# A tyrosine between two charges: designing a minibinder, mutation by mutation

A tyrosine gives this site its character. It is an aromatic ring on a helical stretch of the target, with an aspartate four residues before it and an arginine seven after. A binder here has to satisfy a greasy ring and two opposite charges at once.

The target is a bacterial plasmid stabilization system protein, and the binder is a 78-residue minibinder. All structures and outcomes here were computed from models and interface scores; none was measured in an experiment.

Target sequence: MRVDWTATALSDLDAIHAFIAADSPHYATAVVDRFTARCTQISAFPYSGEMVPEYQREDIREVLEYSYRMIYLVAQPVTWVLAVVHGAKPLPETPPTP

Starting binder: MSELEKKFEAIRKEYREKRRKVREAEEEYLARGGTPAAMRKFLEANEAIEEERVAKVKEILGGPDDEETEEVIWKVAP

Folding the sequences together gives this model.
């Protein structure tokens, strides 16, 4: 199973990196690397993430990294990371699309 | 549900709760105008929680350092 990132999800990572990099660019890179490494779980065990309560779809899952929710769409042949959202922020009413 | 599955589900629930507590403290801090420098402590707390979770999963599996253990660690992550 391949995992890919939507433009929205990549923009989310860039924003997280920029926020942390204001303190430490090196640490910001290490944190973003943790998000990309979590794709190992998503690729190998796509349904091990919990259903996203806001969407209540079996094919939209989340895993937790730091205080962020990594929202992804389970699909064939590519599973898509749709967003990386801080737990304090609301999700859009409809899930982002790849 | 097997006894092993029950143990892993208990760990997943425990560590989801621990992460939720850190996230709530972080959210409150950010709401008060927190700075990036202060965010580091929350990031480090999350890292420590993950290290503890991994250690508990390895303990249940008897402590092997192999690919099968790595797969379980990821499979049961919150």
């Amino acid at each position: 199973m391949r995992v890919d990132w939507t433009a929205t999800a990549l923009s989310d990572l860039d924003a997280i990196h920029a926020f942390i990099a204001a303190d430490s660019p090196h640490y910001a890179t290490a944190v973003v690397d943790r998000f990309t490494a979590r794709c190992t779980q998503i690729s190998a065990f796509p349904y091990s993430g919990e259903m996203v309560p806001e969407y209540q779809r079996e094919d939209i899952r989340e895993v937790l990294e730091y205080s962020y929710r990594m929202i992804y769409l389970v699909a064939q042949p590519v599973t898509w990371v749709l967003a990386v959202v801080h737990g304090a922020k609301p999700l859009p009413e409809t899930p982002p699309t790849p | 549900m097997s006894e092993l599955e029950k143990k892993f589900e208990a760990i997943r629930k425990e560590y989801r709760e621990k992460r939720r507590k850190v996230r709530e403290a972080e959210e409150e801090y950010l709401a008060r105008g927190g700075t990036p420098a202060a965010m580091r402590k929350f990031l480090e707390a999350n890292e420590a929680i993950e290290e503890e979770r991994v250690a508990k999963v390895k303990e249940i599996l008897g402590g092997p350092d192999d690919e099968e253990t790595e797969e379980v660690i990821w499979k049961v992550a919150p």

The tyrosine is Y27, and its charged neighbors are D23 and R34. Around them lie hydrophobic F19, I20 and V31, then a strand region with L64, Y66 and H86, and a far edge formed by R38, T40, Q41 and F45. The starting binder covers this with three helices. L43 and E47 on helix 2 meet Y27, R40 pairs with D23, and W74 on helix 3 covers the far edge. Each candidate below changes the best design so far.

## 1. R23L + E50Y

Given R23L + E50Y, the candidate is expected to equal the best design so far in binding the target, so that design stays. On helix 1, binder R23 rests against target S67 and G87; L23 shifts to G87 and A88. On helix 2, Y50 only grazes R34, as E50 did. The leucine seems to trade one small patch for another, which would fit a tie.

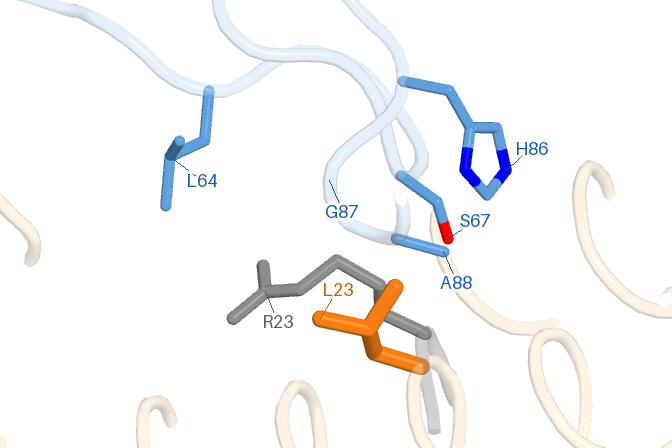
R23L near target L64, S67, H86, G87 and A88, with the old side chain in gray, the new one in orange and the target in blue. Each close-up shows one of several predicted models, with close polar atoms joined by dashes; a bond that most other predictions lack is treated as absent in the text.

## 2. M39K + P78N

If M39K + P78N is engineered into this binder, the target is predicted to find it a much looser partner, and the mutations are dropped. M39, on helix 2, lies against target F19, while P78, at the chain's end, hydrogen-bonds to R38 through its backbone. The model gives no trustworthy placement for the new side chains, so the contacts cannot explain the fall. A charged lysine is probably a poor match for F19, but the pair does not show which mutation matters.

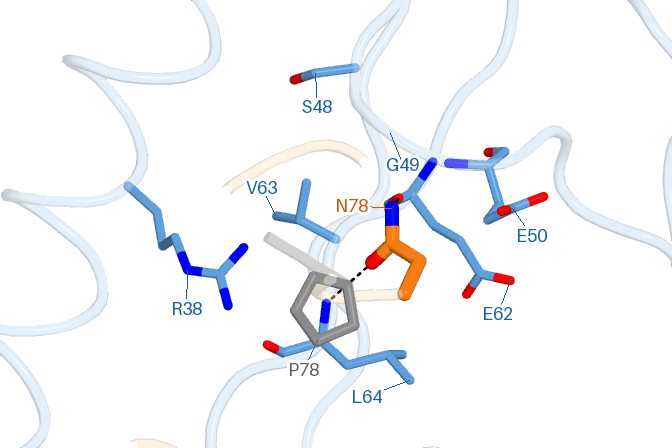
P78N near target R38, S48, G49, E50, E62, V63 and L64.

## 3. E47K + E71R

Here E47K + E71R keeps predicted binding steady, and the best design so far is retained. E47, on helix 2, hydrogen-bonds to target Y27 and Y66 and forms a salt bridge with R34; K47 holds none of this. On helix 3, R71 still rests against F45, as E71 did. Elsewhere, binder R19 gains contact with L64 and L43 with V31. Those gains may offset the loss at position 47.

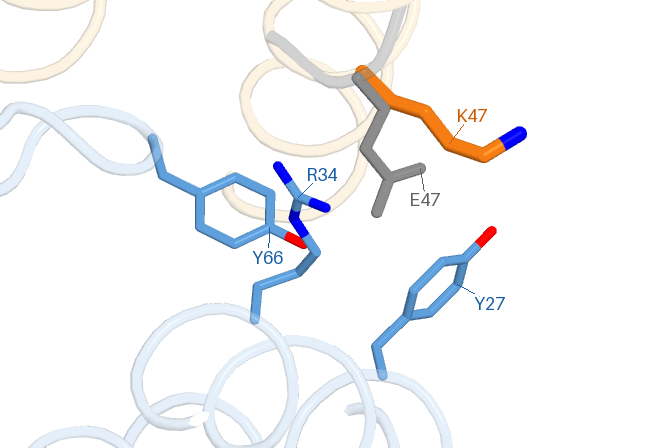
E47K near target Y27, R34 and Y66.

## 4. E27A + E71L

When E27A + E71L is introduced into the best design so far, predicted binding to the target is improved, and this candidate takes over. E27, on helix 1, touches target A88 and hydrogen-bonds to its backbone; A27 merely skims H86 and A88. On helix 3, L71 has a lighter hold on F45 than E71 had. Both positions lose contact, so the contacts do not explain the gain.

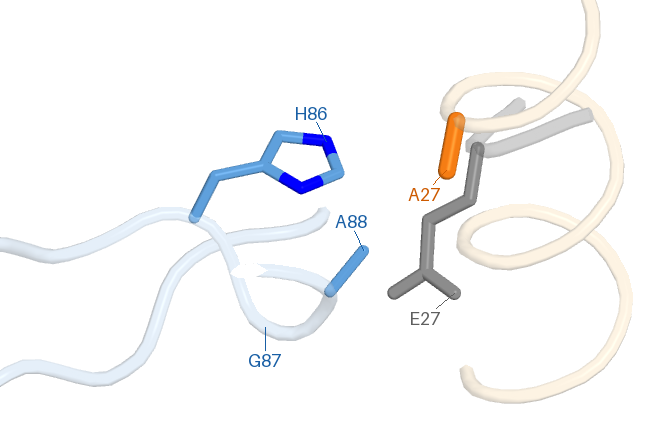
E27A near target H86, G87 and A88.

## 5. M39E + W74A

Predicted affinity class for M39E + W74A: severely compromised. Neither mutation is kept. E39 still lies against target F19 and adds a hydrogen bond to Y68. On helix 3, W74 spans A37, R38, T40 and Q41, and its backbone hydrogen-bonds to Q41; A74 keeps only a touch on Q41. Losing the large tryptophan surface is a likely contributor, though M39E may share the blame.

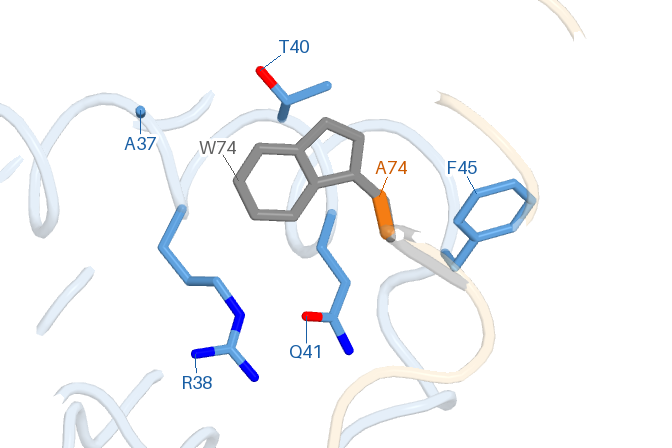
W74A near target A37, R38, T40, Q41 and F45.

## 6. A27T + L43W

From what the model says, A27T + L43W likely diminishes binding, so the best design so far stands. T27 now rests against target A88. On helix 2, W43 meets the same I20, Y27 and Y66 that L43 did. Nearby, binder N46 loses its hydrogen bond to S67, while R16 gains a salt bridge with E62. Tryptophan is much larger than leucine and may fit this spot less comfortably.

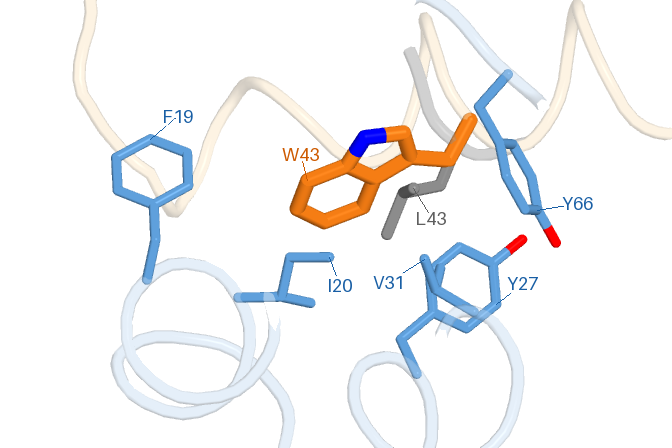
L43W near target F19, I20, Y27, V31 and Y66.

## 7. L30Y + N46F

Given L30Y + N46F, the candidate is expected to surpass the best design so far in binding the target, and it replaces it. On helix 1, L30 lies against target F19, but Y30 finds no lasting contact. On helix 2, N46 touches Y66 and hydrogen-bonds to S67; F46 keeps Y66 and gives up S67. Binder E50 also gains a salt bridge with R34. An aromatic ring suits Y66, and this, together with the new charge pair, may underlie the gain.

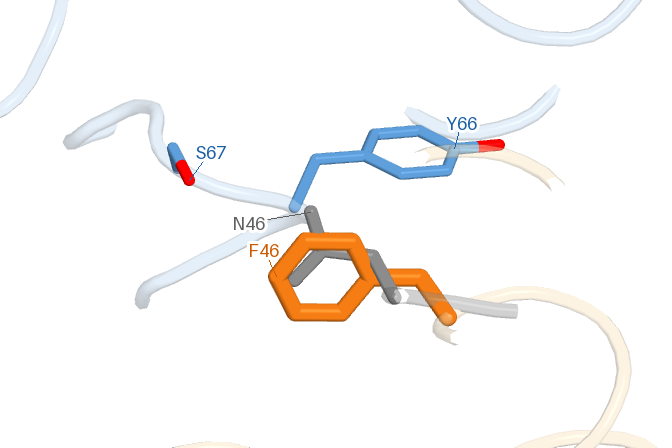
N46F near target Y66 and S67.

## 8. F46E + E50K

If F46E + E50K is engineered into this binder, the target is predicted to find it a far looser partner, and both mutations are discarded. Before the change, F46 rests against target Y66 and binder E50 pairs with R34. The model cannot place the new side chains reliably, so no new contacts can be read. K50 would set positive charge against positive R34, a plausible source of trouble, but F46E changes at the same time.

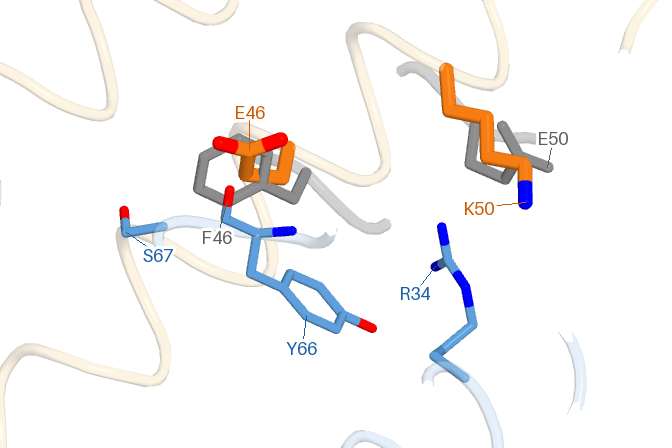
F46E + E50K near target R34, Y66 and S67.

## 9. E50H + P78N

Here E50H + P78N raises predicted binding, and the candidate becomes the best design so far. H50 still lies against target R34 but gives up the salt bridge, which binder E47 now forms instead. At the chain's end, N78 hydrogen-bonds to R38, Q41 and the backbone of S48, where P78 had only a backbone bond to R38. Asparagine's polar side chain probably helps here. The same P78N was in the failed pair with M39K, so that failure need not be its doing.

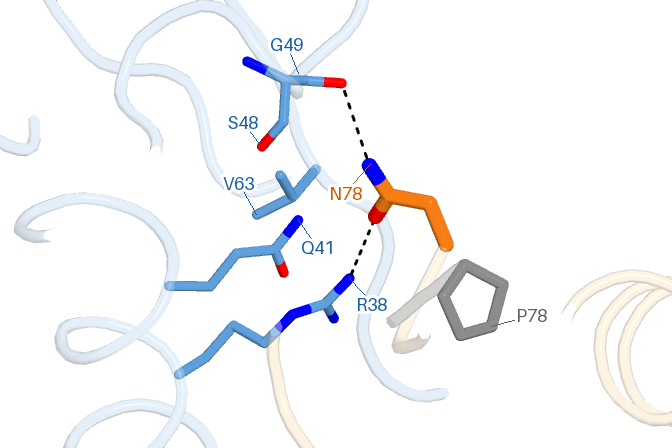
P78N near target R38, Q41, S48, G49 and V63.

## 10. F8L + G34L

When F8L + G34L is introduced into the best design so far, predicted binding to the target is improved, and both mutations are carried forward. Position 8, on helix 1, has no lasting target contact before or after. In the loop between helices 1 and 2, G34 brushes F19, and L34 brushes F19 and H86. Elsewhere, binder M39 reaches Y68 and the W74 backbone hydrogen-bonds to Q41. The mutated residues' own contacts scarcely account for the gain.

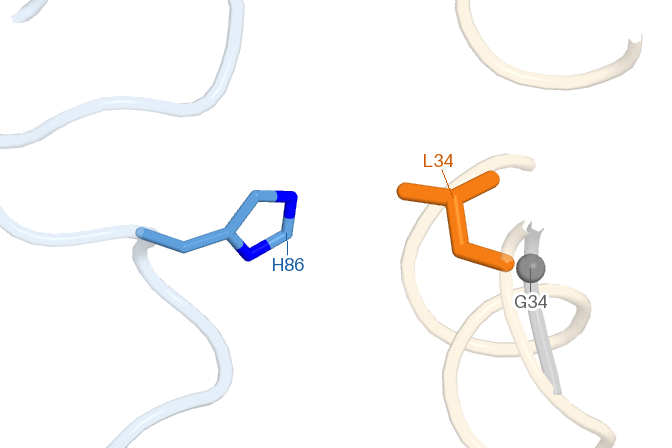
G34L near target H86.

## 11. W74F + A77V

Predicted affinity class for W74F + A77V: compromised. The best design so far remains in place. W74 covers target A37, R38, T40 and Q41 and holds Q41 through its backbone; F74 keeps none of this. V77, near the chain's end, also loses the light touch A77 had on R38 and Q41. Phenylalanine is smaller than tryptophan, which may leave this edge poorly covered.

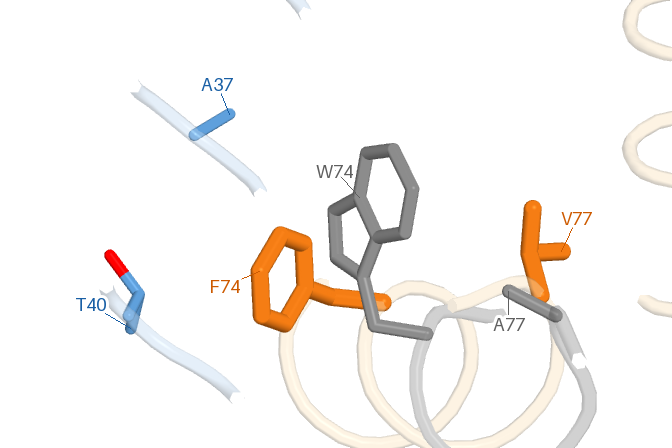
W74F + A77V near target A37 and T40, with the old binder laid onto the new pose.

## 12. A37L + E47K

From what the model says, A37L + E47K likely diminishes binding, and neither mutation is kept. On helix 2, L37 grazes target D23 just as A37 did. E47 has a salt bridge with R34 and a hydrogen bond to Y66; K47 only skims Y27 and R34. Lysine's positive charge cannot pair with R34, a likely cost. Yet E47K was part of a tie earlier, so its effect may depend on the surrounding design.

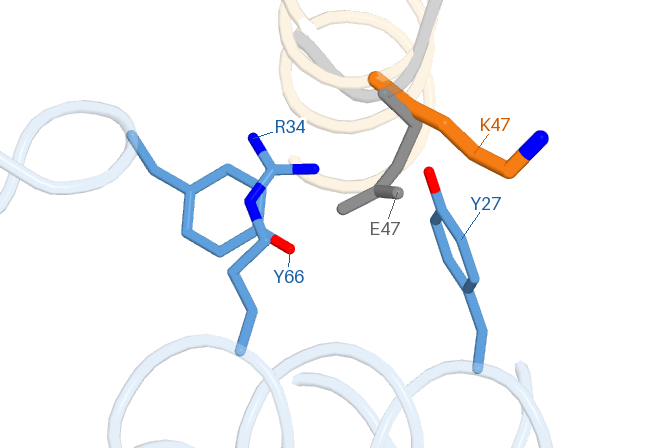
E47K near target Y27, R34 and Y66.

## 13. R23I + R40Y

Given R23I + R40Y, the candidate is expected to fall far short of the best design so far in binding the target, so that design is kept. R23 touches target L64 and S67 and hydrogen-bonds to the Y66 backbone; I23 barely reaches them. On helix 2, Y40 gains hydrogen bonds to the backbones of I20 and S24 but loses R40's salt bridge with D23. An uncharged tyrosine cannot replace that charge pair, which may matter here.

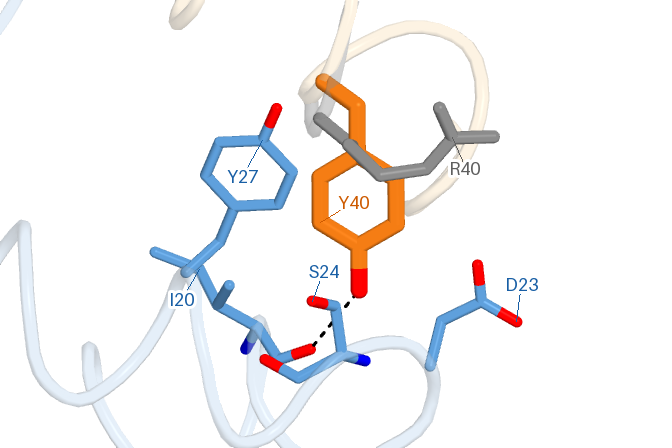
R40Y near target I20, D23, S24 and Y27.

## 14. E26R + T35V

If E26R + T35V is engineered into this binder, the target is predicted to find it a far looser partner, and the pair is rejected. E26, on helix 1, hydrogen-bonds to target S67 and H86, while T35, in the loop, just grazes F19. The new side chains have no dependable modelled position, so contacts cannot settle the cause. Reversing the charge at position 26 may spoil its polar interactions.

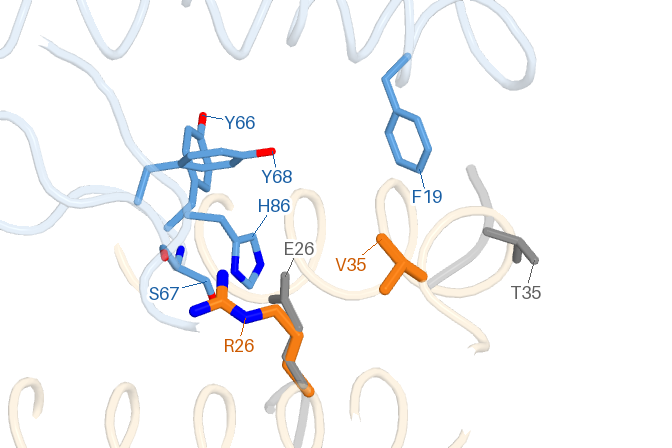
E26R + T35V near target F19, Y66, S67, Y68 and H86, with the variant laid onto the earlier design's pose.

## 15. E47M + N78Y

Here E47M + N78Y sharply lowers predicted binding, and the best design so far is unchanged. M47 lies against target Y27 and Y66 but loses the salt bridge with R34 and the hydrogen bond to Y66. Y78 contacts R38 and E65, with a hydrogen bond to E65, but gives up N78's bonds to R38, Q41 and S48. Neutral methionine cannot answer R34's charge, one likely reason among several.

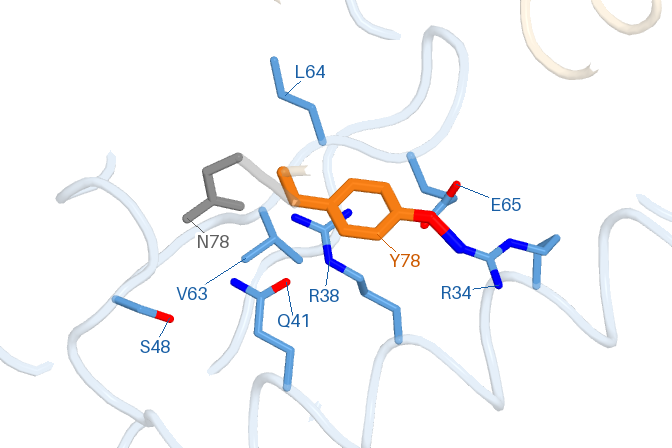
N78Y near target R34, R38, Q41, S48, V63, L64 and E65.

## 16. T35W + A77W

When T35W + A77W is introduced into the best design so far, predicted binding to the target is weakened, and the mutations are set aside. W35 gains real contact with target F19 and H86, while W77 still only brushes R38 and Q41. Around them, binder P36 loses A22 and M39 loses Y68. Such bulky side chains may disturb neighbors that already fit.

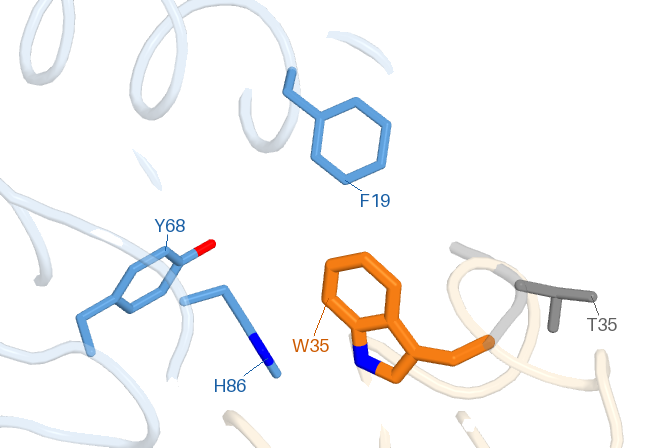
T35W near target F19, Y68 and H86, with the old binder laid onto the new pose.

## 17. E44M + E70L

Predicted affinity class for E44M + E70L: compromised. The best design so far carries on. On helix 2, M44 rests against target Y27, as E44 did. On helix 3, L70 loses the faint touch E70 had on T40. The hydrogen bonds from the W74 backbone and from N78 to Q41 also disappear, which may contribute, though the contacts do not show why they go.

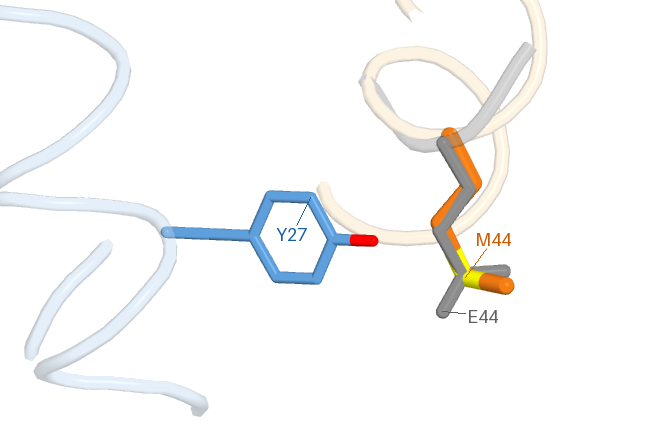
E44M near target Y27.

## 18. E47D + H50R

From what the model says, E47D + H50R likely diminishes binding, and neither mutation is adopted. D47 hydrogen-bonds to target Y27 and Y66 but loses the salt bridge with R34. R50 still lies against R34, where H50 also had a hydrogen bond. Aspartate is shorter than glutamate, and arginine brings like charge to R34; either could hurt.

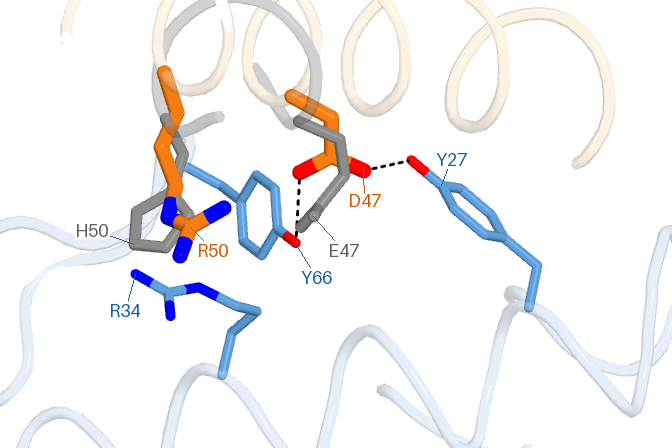
E47D + H50R near target Y27, R34 and Y66.

## The overall best

The best design overall is the candidate that added F8L + G34L. It also carries E27A, E71L, L30Y, N46F, E50H and P78N, and is predicted to bind far better than the start.

Final binder: MSELEKKLEAIRKEYREKRRKVREAEAEYYARGLTPAAMRKFLEAFEAIHEERVAKVKEILGGPDDEETELVIWKVAN

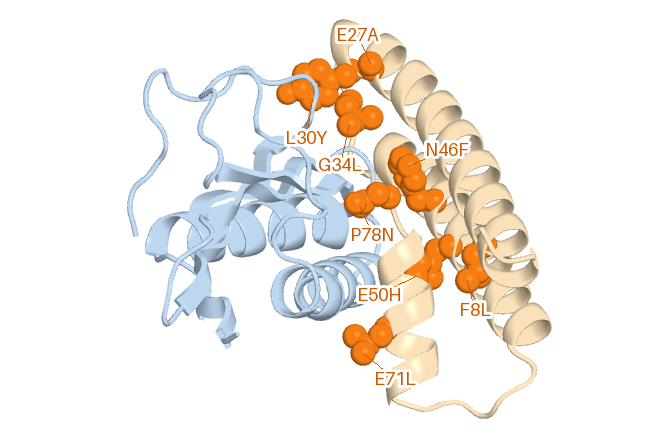
The whole final complex, with the target in pale blue, the binder in pale orange and the side chains that differ from the start as orange spheres.

## What this target wants from a binder

The predictions favor a binder that matches each part of the site with its own chemistry. Since every candidate changed two positions, these lessons are leanings.

Around Y27, they favor leucine at 43 and arginine at 40, which pairs with D23. Near R34, they favor glutamate at 47: aspartate, methionine and lysine all appeared in weaker candidates, although lysine also appeared in a tie. Position 50 does well with histidine, while lysine and arginine, which add positive charge near R34, came with losses.

Phenylalanine at 46 suits Y66, and methionine at 39 suits F19 and Y68; both candidates with a charged residue at 39 fell far behind. Glutamate at 26 serves S67 and H86. On the far edge, tryptophan at 74 looks hard to replace, since alanine and phenylalanine both came with losses, and asparagine at 78 adds useful hydrogen bonds.

What to avoid is positive charge facing R34, lost charge pairs, and extra bulk at 35 and 77. New contacts alone are a poor guide: some candidates gained them and still fell, and E27A + E71L lost them and rose.